# Fitting a nanobody to bacterial acylphosphatase

The nanobody covers a mixed surface of bacterial acylphosphatase: a glycine-rich loop, a helix bearing arginines and tyrosines, a polar turn between strands and an aromatic chain end. The structures and outcomes described here are all computed, and none has been measured in the laboratory.

Target sequence: MSPDKVAAHIIISGVVQGVGFRYFVYRKAGEYNLKGYVRNLYNEDVEIEVEGDKGMILDFIKDLKIGPRSAHVTGVNIEWKEFENSYPDFQIKF

Starting nanobody: EVQLVESGGGLVQPGGSLRLSCAASGFNGIILEMIWVRQAPGKGLEWVANIIVINGRTDYVDSVKGRFTISRDNAKKSLYLQMNSLRAEDTAVYYCAALVKFPGPKIIRKDYRGQGTLVTVSS

Predicted complex (target, then binder):
Amino acid sequence: MSPDKVAAHIIISGVVQGVGFRYFVYRKAGEYNLKGYVRNLYNEDVEIEVEGDKGMILDFIKDLKIGPRSAHVTGVNIEWKEFENSYPDFQIKF
Amino acid sequence: EVQLVESGGGLVQPGGSLRLSCAASGFNGIILEMIWVRQAPGKGLEWVANIIVINGRTDYVDSVKGRFTISRDNAKKSLYLQMNSLRAEDTAVYYCAALVKFPGPKIIRKDYRGQGTLVTVSS
């Protein structure tokens, strides 16, 4: 495990589907050089996995709590995990 | 069941243009978003552009801004991607996707993706 590298499994709740949230996440992950994925869940939540620098993931999470203009984030659940270099890029899953 | 069928891909020289279409059918729900994504060889799915149906807002990945235009024909339930000034890096299979809401006692939202259409930009 590289120093300061971690992974996280993140569940976002609220008015977060149909409001451009996944594309907001995709853009922010690129800005912070994070790898992983984002996808919609059937229960109207958004699921995110990310890996990379812990400081960048913390800043990413701050942006997730705000979301894009049309979203209303009511919950952010984070499960921290060891970095395993599992993702070559950041992608949107369907 | 919702079905999405892409068309309009092909071989084109750098600097050329193509217009992709996506026909949506089989609806028993309300489309919330429509999306173009693409997959270059050996890469994951890259978001290209989206349109939020209720307000018509569009957004694009930076690499295609100014060259690609997403649009939708509400009457035909069709999604389009006008691709101008094409570059070799735009070579990919392009997929149409849609987020659909199904009303009922519990609201359910599902993503659907089409089969894809190949765009090759090469001399």

Numbering runs sequentially along each chain, without an antibody scheme. Each variant is made from, and compared with, the incumbent, the best design so far.

## The glycine-rich loop and its neighbours

What happens when E33H and R109H put histidines in the binder's CDR1 and CDR3 loops?

Result: Computed binding goes down. Binder Glu33 forms a salt bridge with target Arg22 and a hydrogen bond to the target's Gly20 backbone; histidine keeps only the packing against target Gly18. At binder position 109, a salt bridge to target Glu44 gives way to a hydrogen bond. Links to target Arg27 also disappear. Lost charge pairing is a plausible cause, but neither change can be blamed alone.

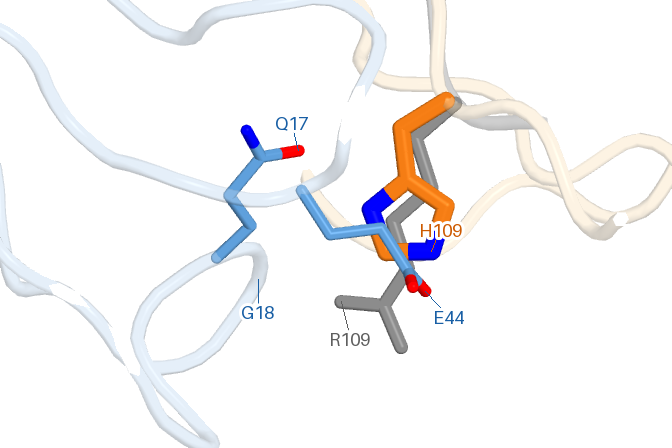
R109H is shown with target Gln17, Gly18 and Glu44, with the old side chain gray, the new one orange and target residues blue. These views use one predicted model apiece and draw its polar contacts as dashes; the description keeps to bonds found in a majority of the models.

Does R109L, a hydrophobic replacement in CDR3, make a difference?

Result: It is predicted to be neutral, and the starting design stays. Leucine still rests against target Gln17 and Glu44, though it lacks arginine's backbone hydrogen bond and salt bridge. Those polar links appear dispensable.

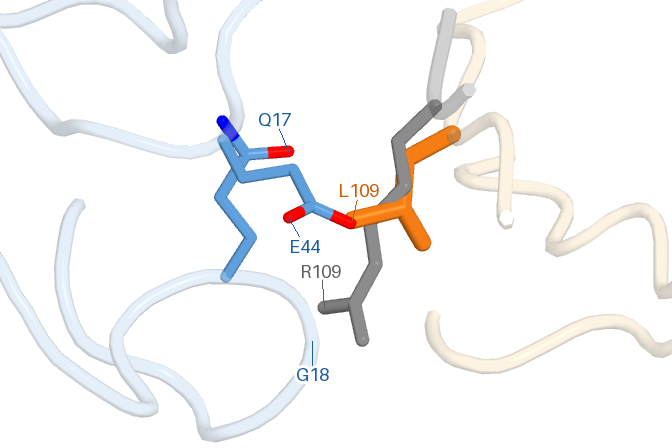
R109L is shown beside target Gln17, Gly18 and Glu44.

How does E33Y, an aromatic ring in CDR1, fare?

Result: The change is predicted to be harmful. Glutamate reaches both the target's loop backbone and its Arg22, whereas the tyrosine variant cannot be placed reliably. Lost charge or added bulk may be responsible.

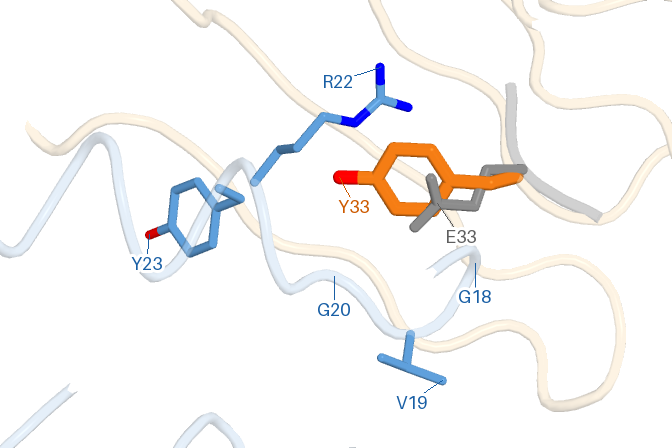
E33Y is shown with target Gly18, Gly20, Arg22 and Tyr23.

What follows when L99G removes a CDR3 side chain?

Result: Computed binding goes down. Binder Leu99 lies against target Gln17, while glycine makes no lasting contact. Binder Glu33 also loses its bond to the target's Gly20 backbone, suggesting that leucine helps seat this region.

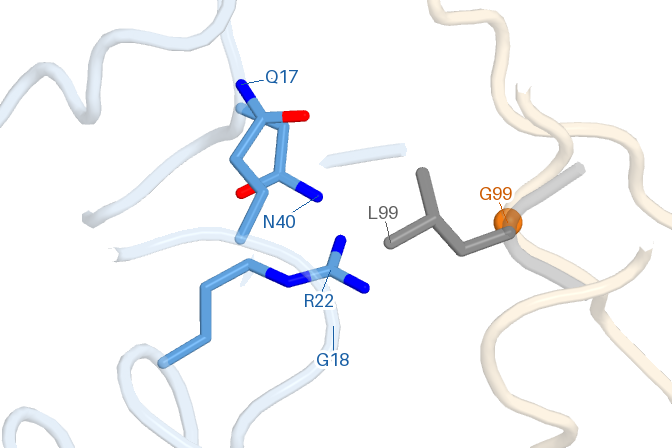
L99G is shown among target Gln17, Gly18, Arg22 and Asn40.

## The helix and the adjoining strand

What does N50T do in CDR2?

Result: It is predicted to be harmless, but is not kept. Asparagine and threonine both touch target Tyr23, so the amide group seems unnecessary.

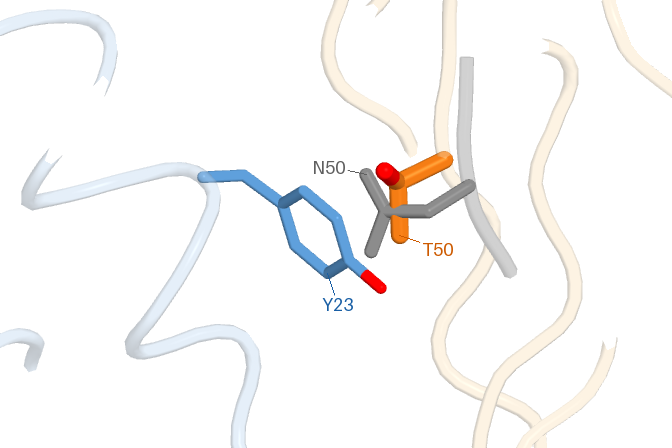
N50T is shown next to target Tyr23.

What if D111H exchanges a CDR3 acid for histidine?

Result: Computed binding stays about level, and the incumbent remains. Binder Asp111 pairs with target Arg22, hydrogen-bonds to target Asn40 and touches target Phe94. Histidine engages only the asparagine. Contacts shift elsewhere, with binder Trp47 reaching target Phe94, which may offset the losses.

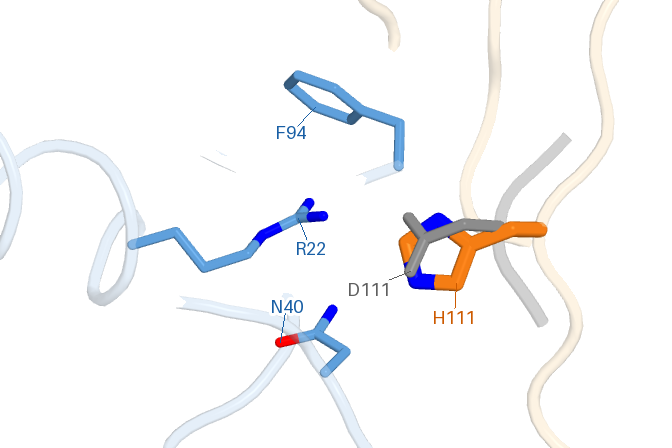
D111H is shown with target Arg22, Asn40 and Phe94.

How do the hydrophobic changes N50M and K110I fare together?

Result: The pair is predicted to be neutral and is set aside. Methionine preserves the contact with target Tyr23, while isoleucine gives up lysine's contact with target Tyr42. Both binder positions appear tolerant, although opposing effects could cancel.

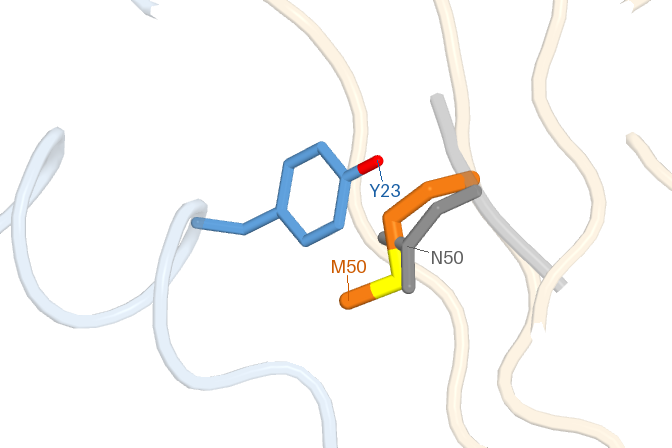
N50M is shown beside target Tyr23.

What comes of placing tryptophan in CDR3 with D111W?

Result: The change is predicted to be strongly deleterious. Aspartate fits among target Arg22, Asn40 and Phe94, but with tryptophan no dependable arrangement of the complex emerges. Since histidine is tolerated without the salt bridge, bulk is a likelier cause than lost charge.

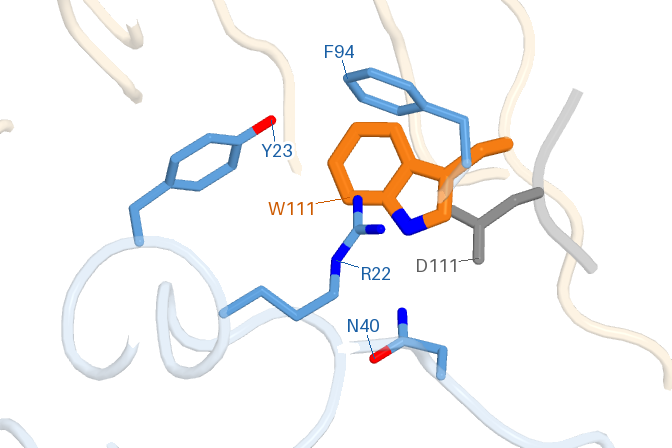
D111W is shown among target Arg22, Tyr23, Asn40 and Phe94.

## The CDR2 edge

What does reversing a CDR2 charge with R57E do?

Result: Computed binding goes up, and this variant becomes the incumbent. Binder Arg57 has no stable partner, whereas glutamate forms a salt bridge with target Arg69. Binder Asn55 also gains a hydrogen bond to target Ser70, but that appears in the neutral N50M and K110I variant too, so the new charge pair is the better explanation.

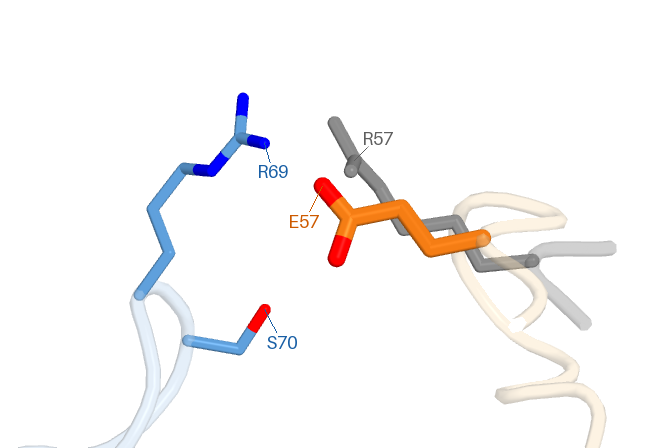
R57E is shown with target Arg69 and Ser70.

## From the glycine-rich loop to the chain end

What happens with two uncharged polar replacements, E57T and L99Q?

Result: Together they are predicted to be harmful. Threonine loses the salt bridge to target Arg69. Glutamine trades leucine's packing for hydrogen bonds to target Gln17 and the Gly18 backbone, while binder Glu33 loses bonds to that same loop. New hydrogen bonds need not bring a net gain, though each change's share is unresolved.

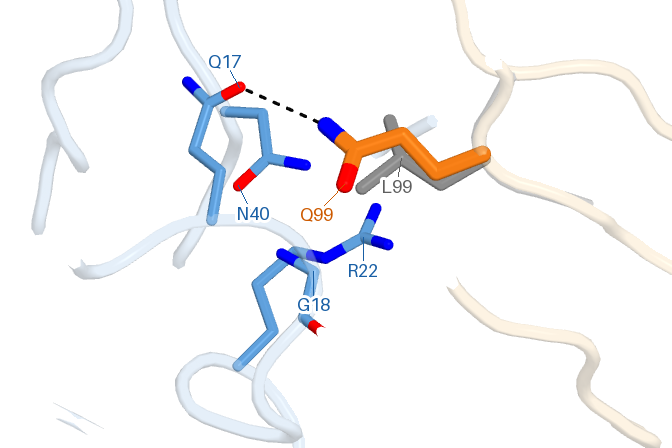
L99Q is shown among target Gln17, Gly18, Arg22 and Asn40.

How does CDR3 respond to A97W with L99T?

Result: Computed binding goes down. Tryptophan touches target Phe94, as alanine does. Threonine leaves target Gln17 and only grazes target Arg22 and Asn40, and binder Glu33 loses its hydrogen bonds to the loop backbone. Either the large ring or the missing leucine could be responsible.

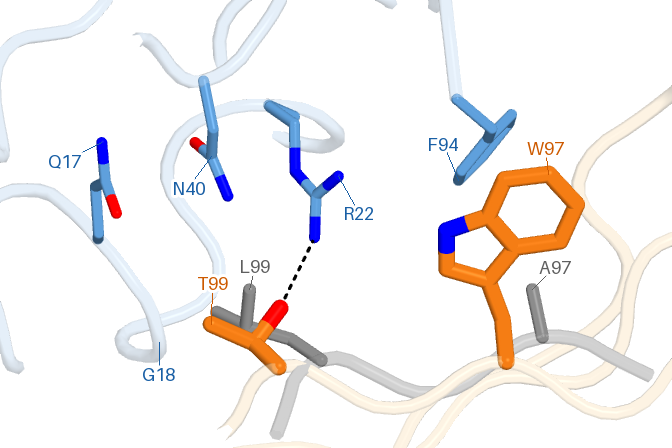
A97W and L99T are shown with target Gln17, Arg22, Asn40 and Phe94.

What if E33Q and R109Q replace two charges with amides?

Result: The combination is predicted to be deleterious. Binder Gln33 hydrogen-bonds to target Arg22 but lacks glutamate's salt bridge and backbone bonds. Binder Gln109 bonds to target Gln17 and loses the charge pairing with target Glu44. Because R109L tolerates that loss, suspicion falls on E33Q, although it is not tested alone.

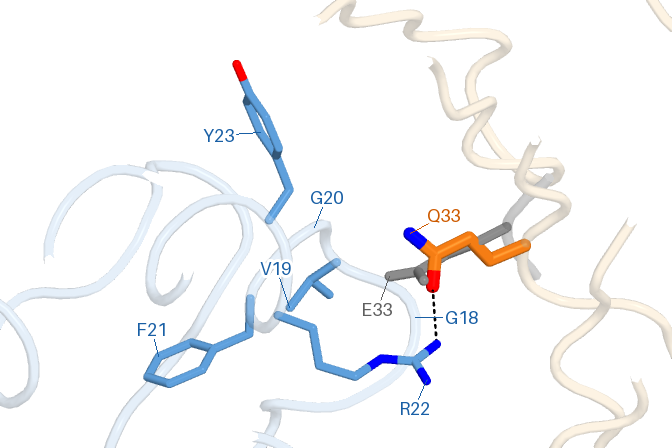
E33Q is shown beside the target stretch from Gly18 to Tyr23.

What do A97M and K110V do together in CDR3?

Result: They are predicted to be beneficial, and both join R57E in the incumbent. Methionine retains alanine's contact with target Phe94, and binder Trp47 now meets that ring too. Binder Ile107 reaches target Glu44, while binder Glu33 loses some loop contacts. Neither lysine nor valine at binder position 110 holds a target contact here. A longer, flexible side chain may enclose the phenylalanine better, but the credit belongs to the pair.

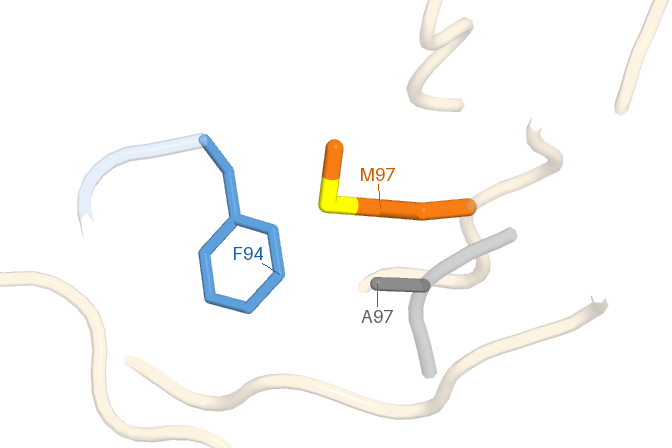
A97M is shown next to target Phe94.

What is the effect of L99P, a proline in CDR3?

Result: Computed binding goes down. Leucine's contact with target Gln17 vanishes, and proline merely brushes target Arg22. Binder Arg109 also parts from target Glu44. As with glycine, lost packing probably matters, and proline may additionally distort the loop.

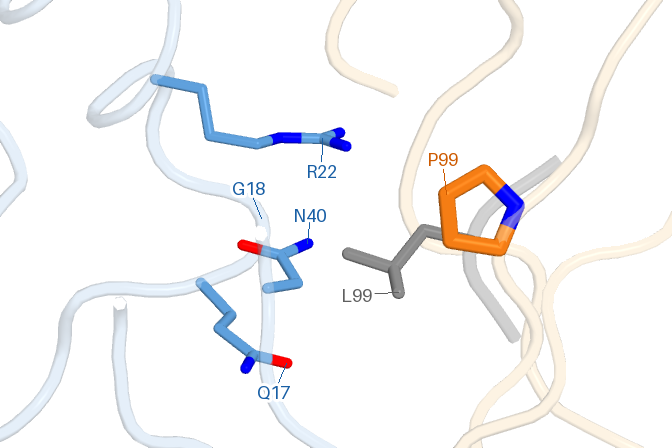
L99P is shown among target Gln17, Gly18, Arg22 and Asn40.

## The polar turn and the aromatic patch

How does R109T, a short polar side chain in CDR3, fare?

Result: Computed binding goes up sharply, and the change is carried forward. Arginine bonds to the target's Gln17 backbone and pairs with its Glu44. Threonine instead hydrogen-bonds to target Gln17 and the Leu41 backbone, while its own backbone bonds to that of target Tyr42. Since leucine here is neutral, this close polar fit probably matters more than simply removing arginine.

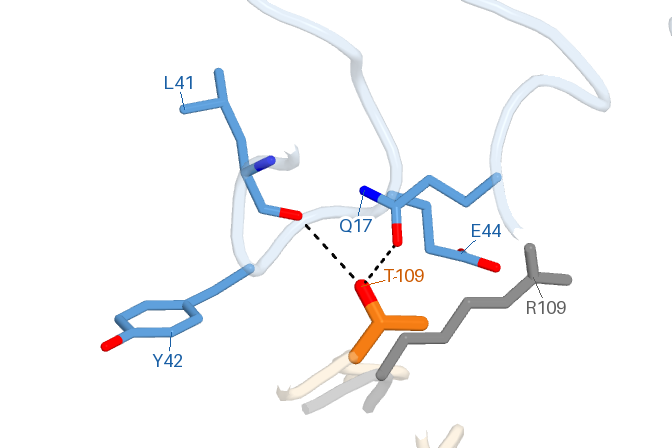
R109T is shown with target Gln17, Leu41, Tyr42 and Glu44.

What happens when I35D introduces an acid into CDR1?

Result: It is predicted to be very harmful, and the incumbent stands. Binder Ile35 sits against target Phe94; aspartate abandons that contact and hydrogen-bonds to target Tyr23. The bond probably cannot repay the cost of burying a charge among aromatic rings.

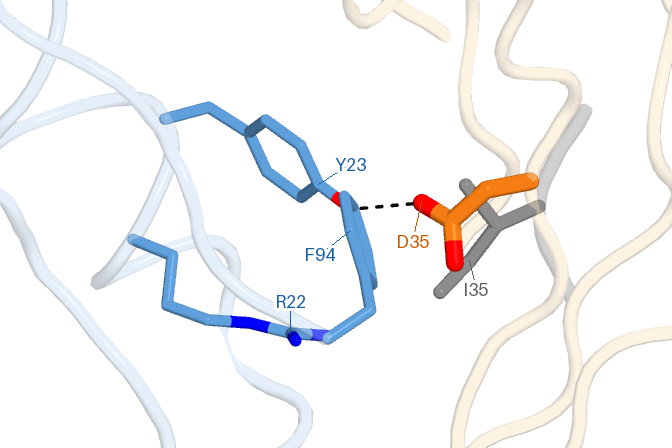
I35D is shown with target Arg22, Tyr23 and Phe94.

## The whole interface

The best design carries R57E, A97M, R109T and K110V, and its predicted binding is far better than that of the start.

Final nanobody: EVQLVESGGGLVQPGGSLRLSCAASGFNGIILEMIWVRQAPGKGLEWVANIIVINGETDYVDSVKGRFTISRDNAKKSLYLQMNSLRAEDTAVYYCMALVKFPGPKIITVDYRGQGTLVTVSS

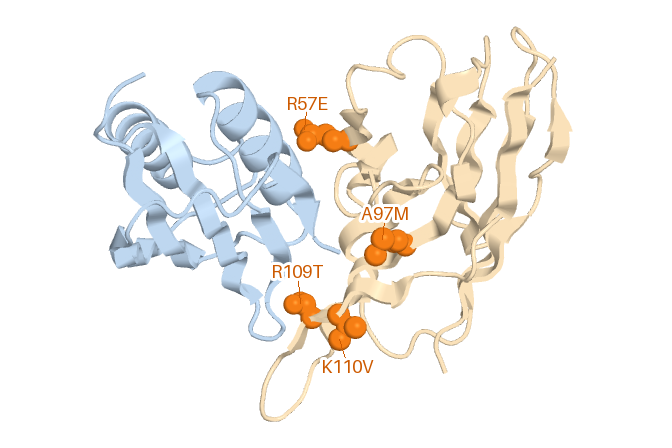
The final complex is shown with the target pale blue, the binder pale orange and the side chains that differ from the start as orange spheres.

The predictions favor a hydrophobic cradle for target Phe94, formed by binder Ile35, Val37, Trp47 and Met97, with the tryptophan also covering the target's helix. Around it, they favor acids facing arginines, especially binder Glu33 at target Arg22 and binder Glu57 at target Arg69. In CDR3, they favor Leu99 against target Gln17 and a small, hydrogen-bonding Thr109 beside the target's Leu41 and Tyr42 backbone.

Binder positions 50 and 110 appear permissive, and position 111 accepts aspartate or histidine. The computed results argue against replacing the binder's Glu33 or Leu99 and, most strongly, against an acid at its position 35 or tryptophan at its position 111.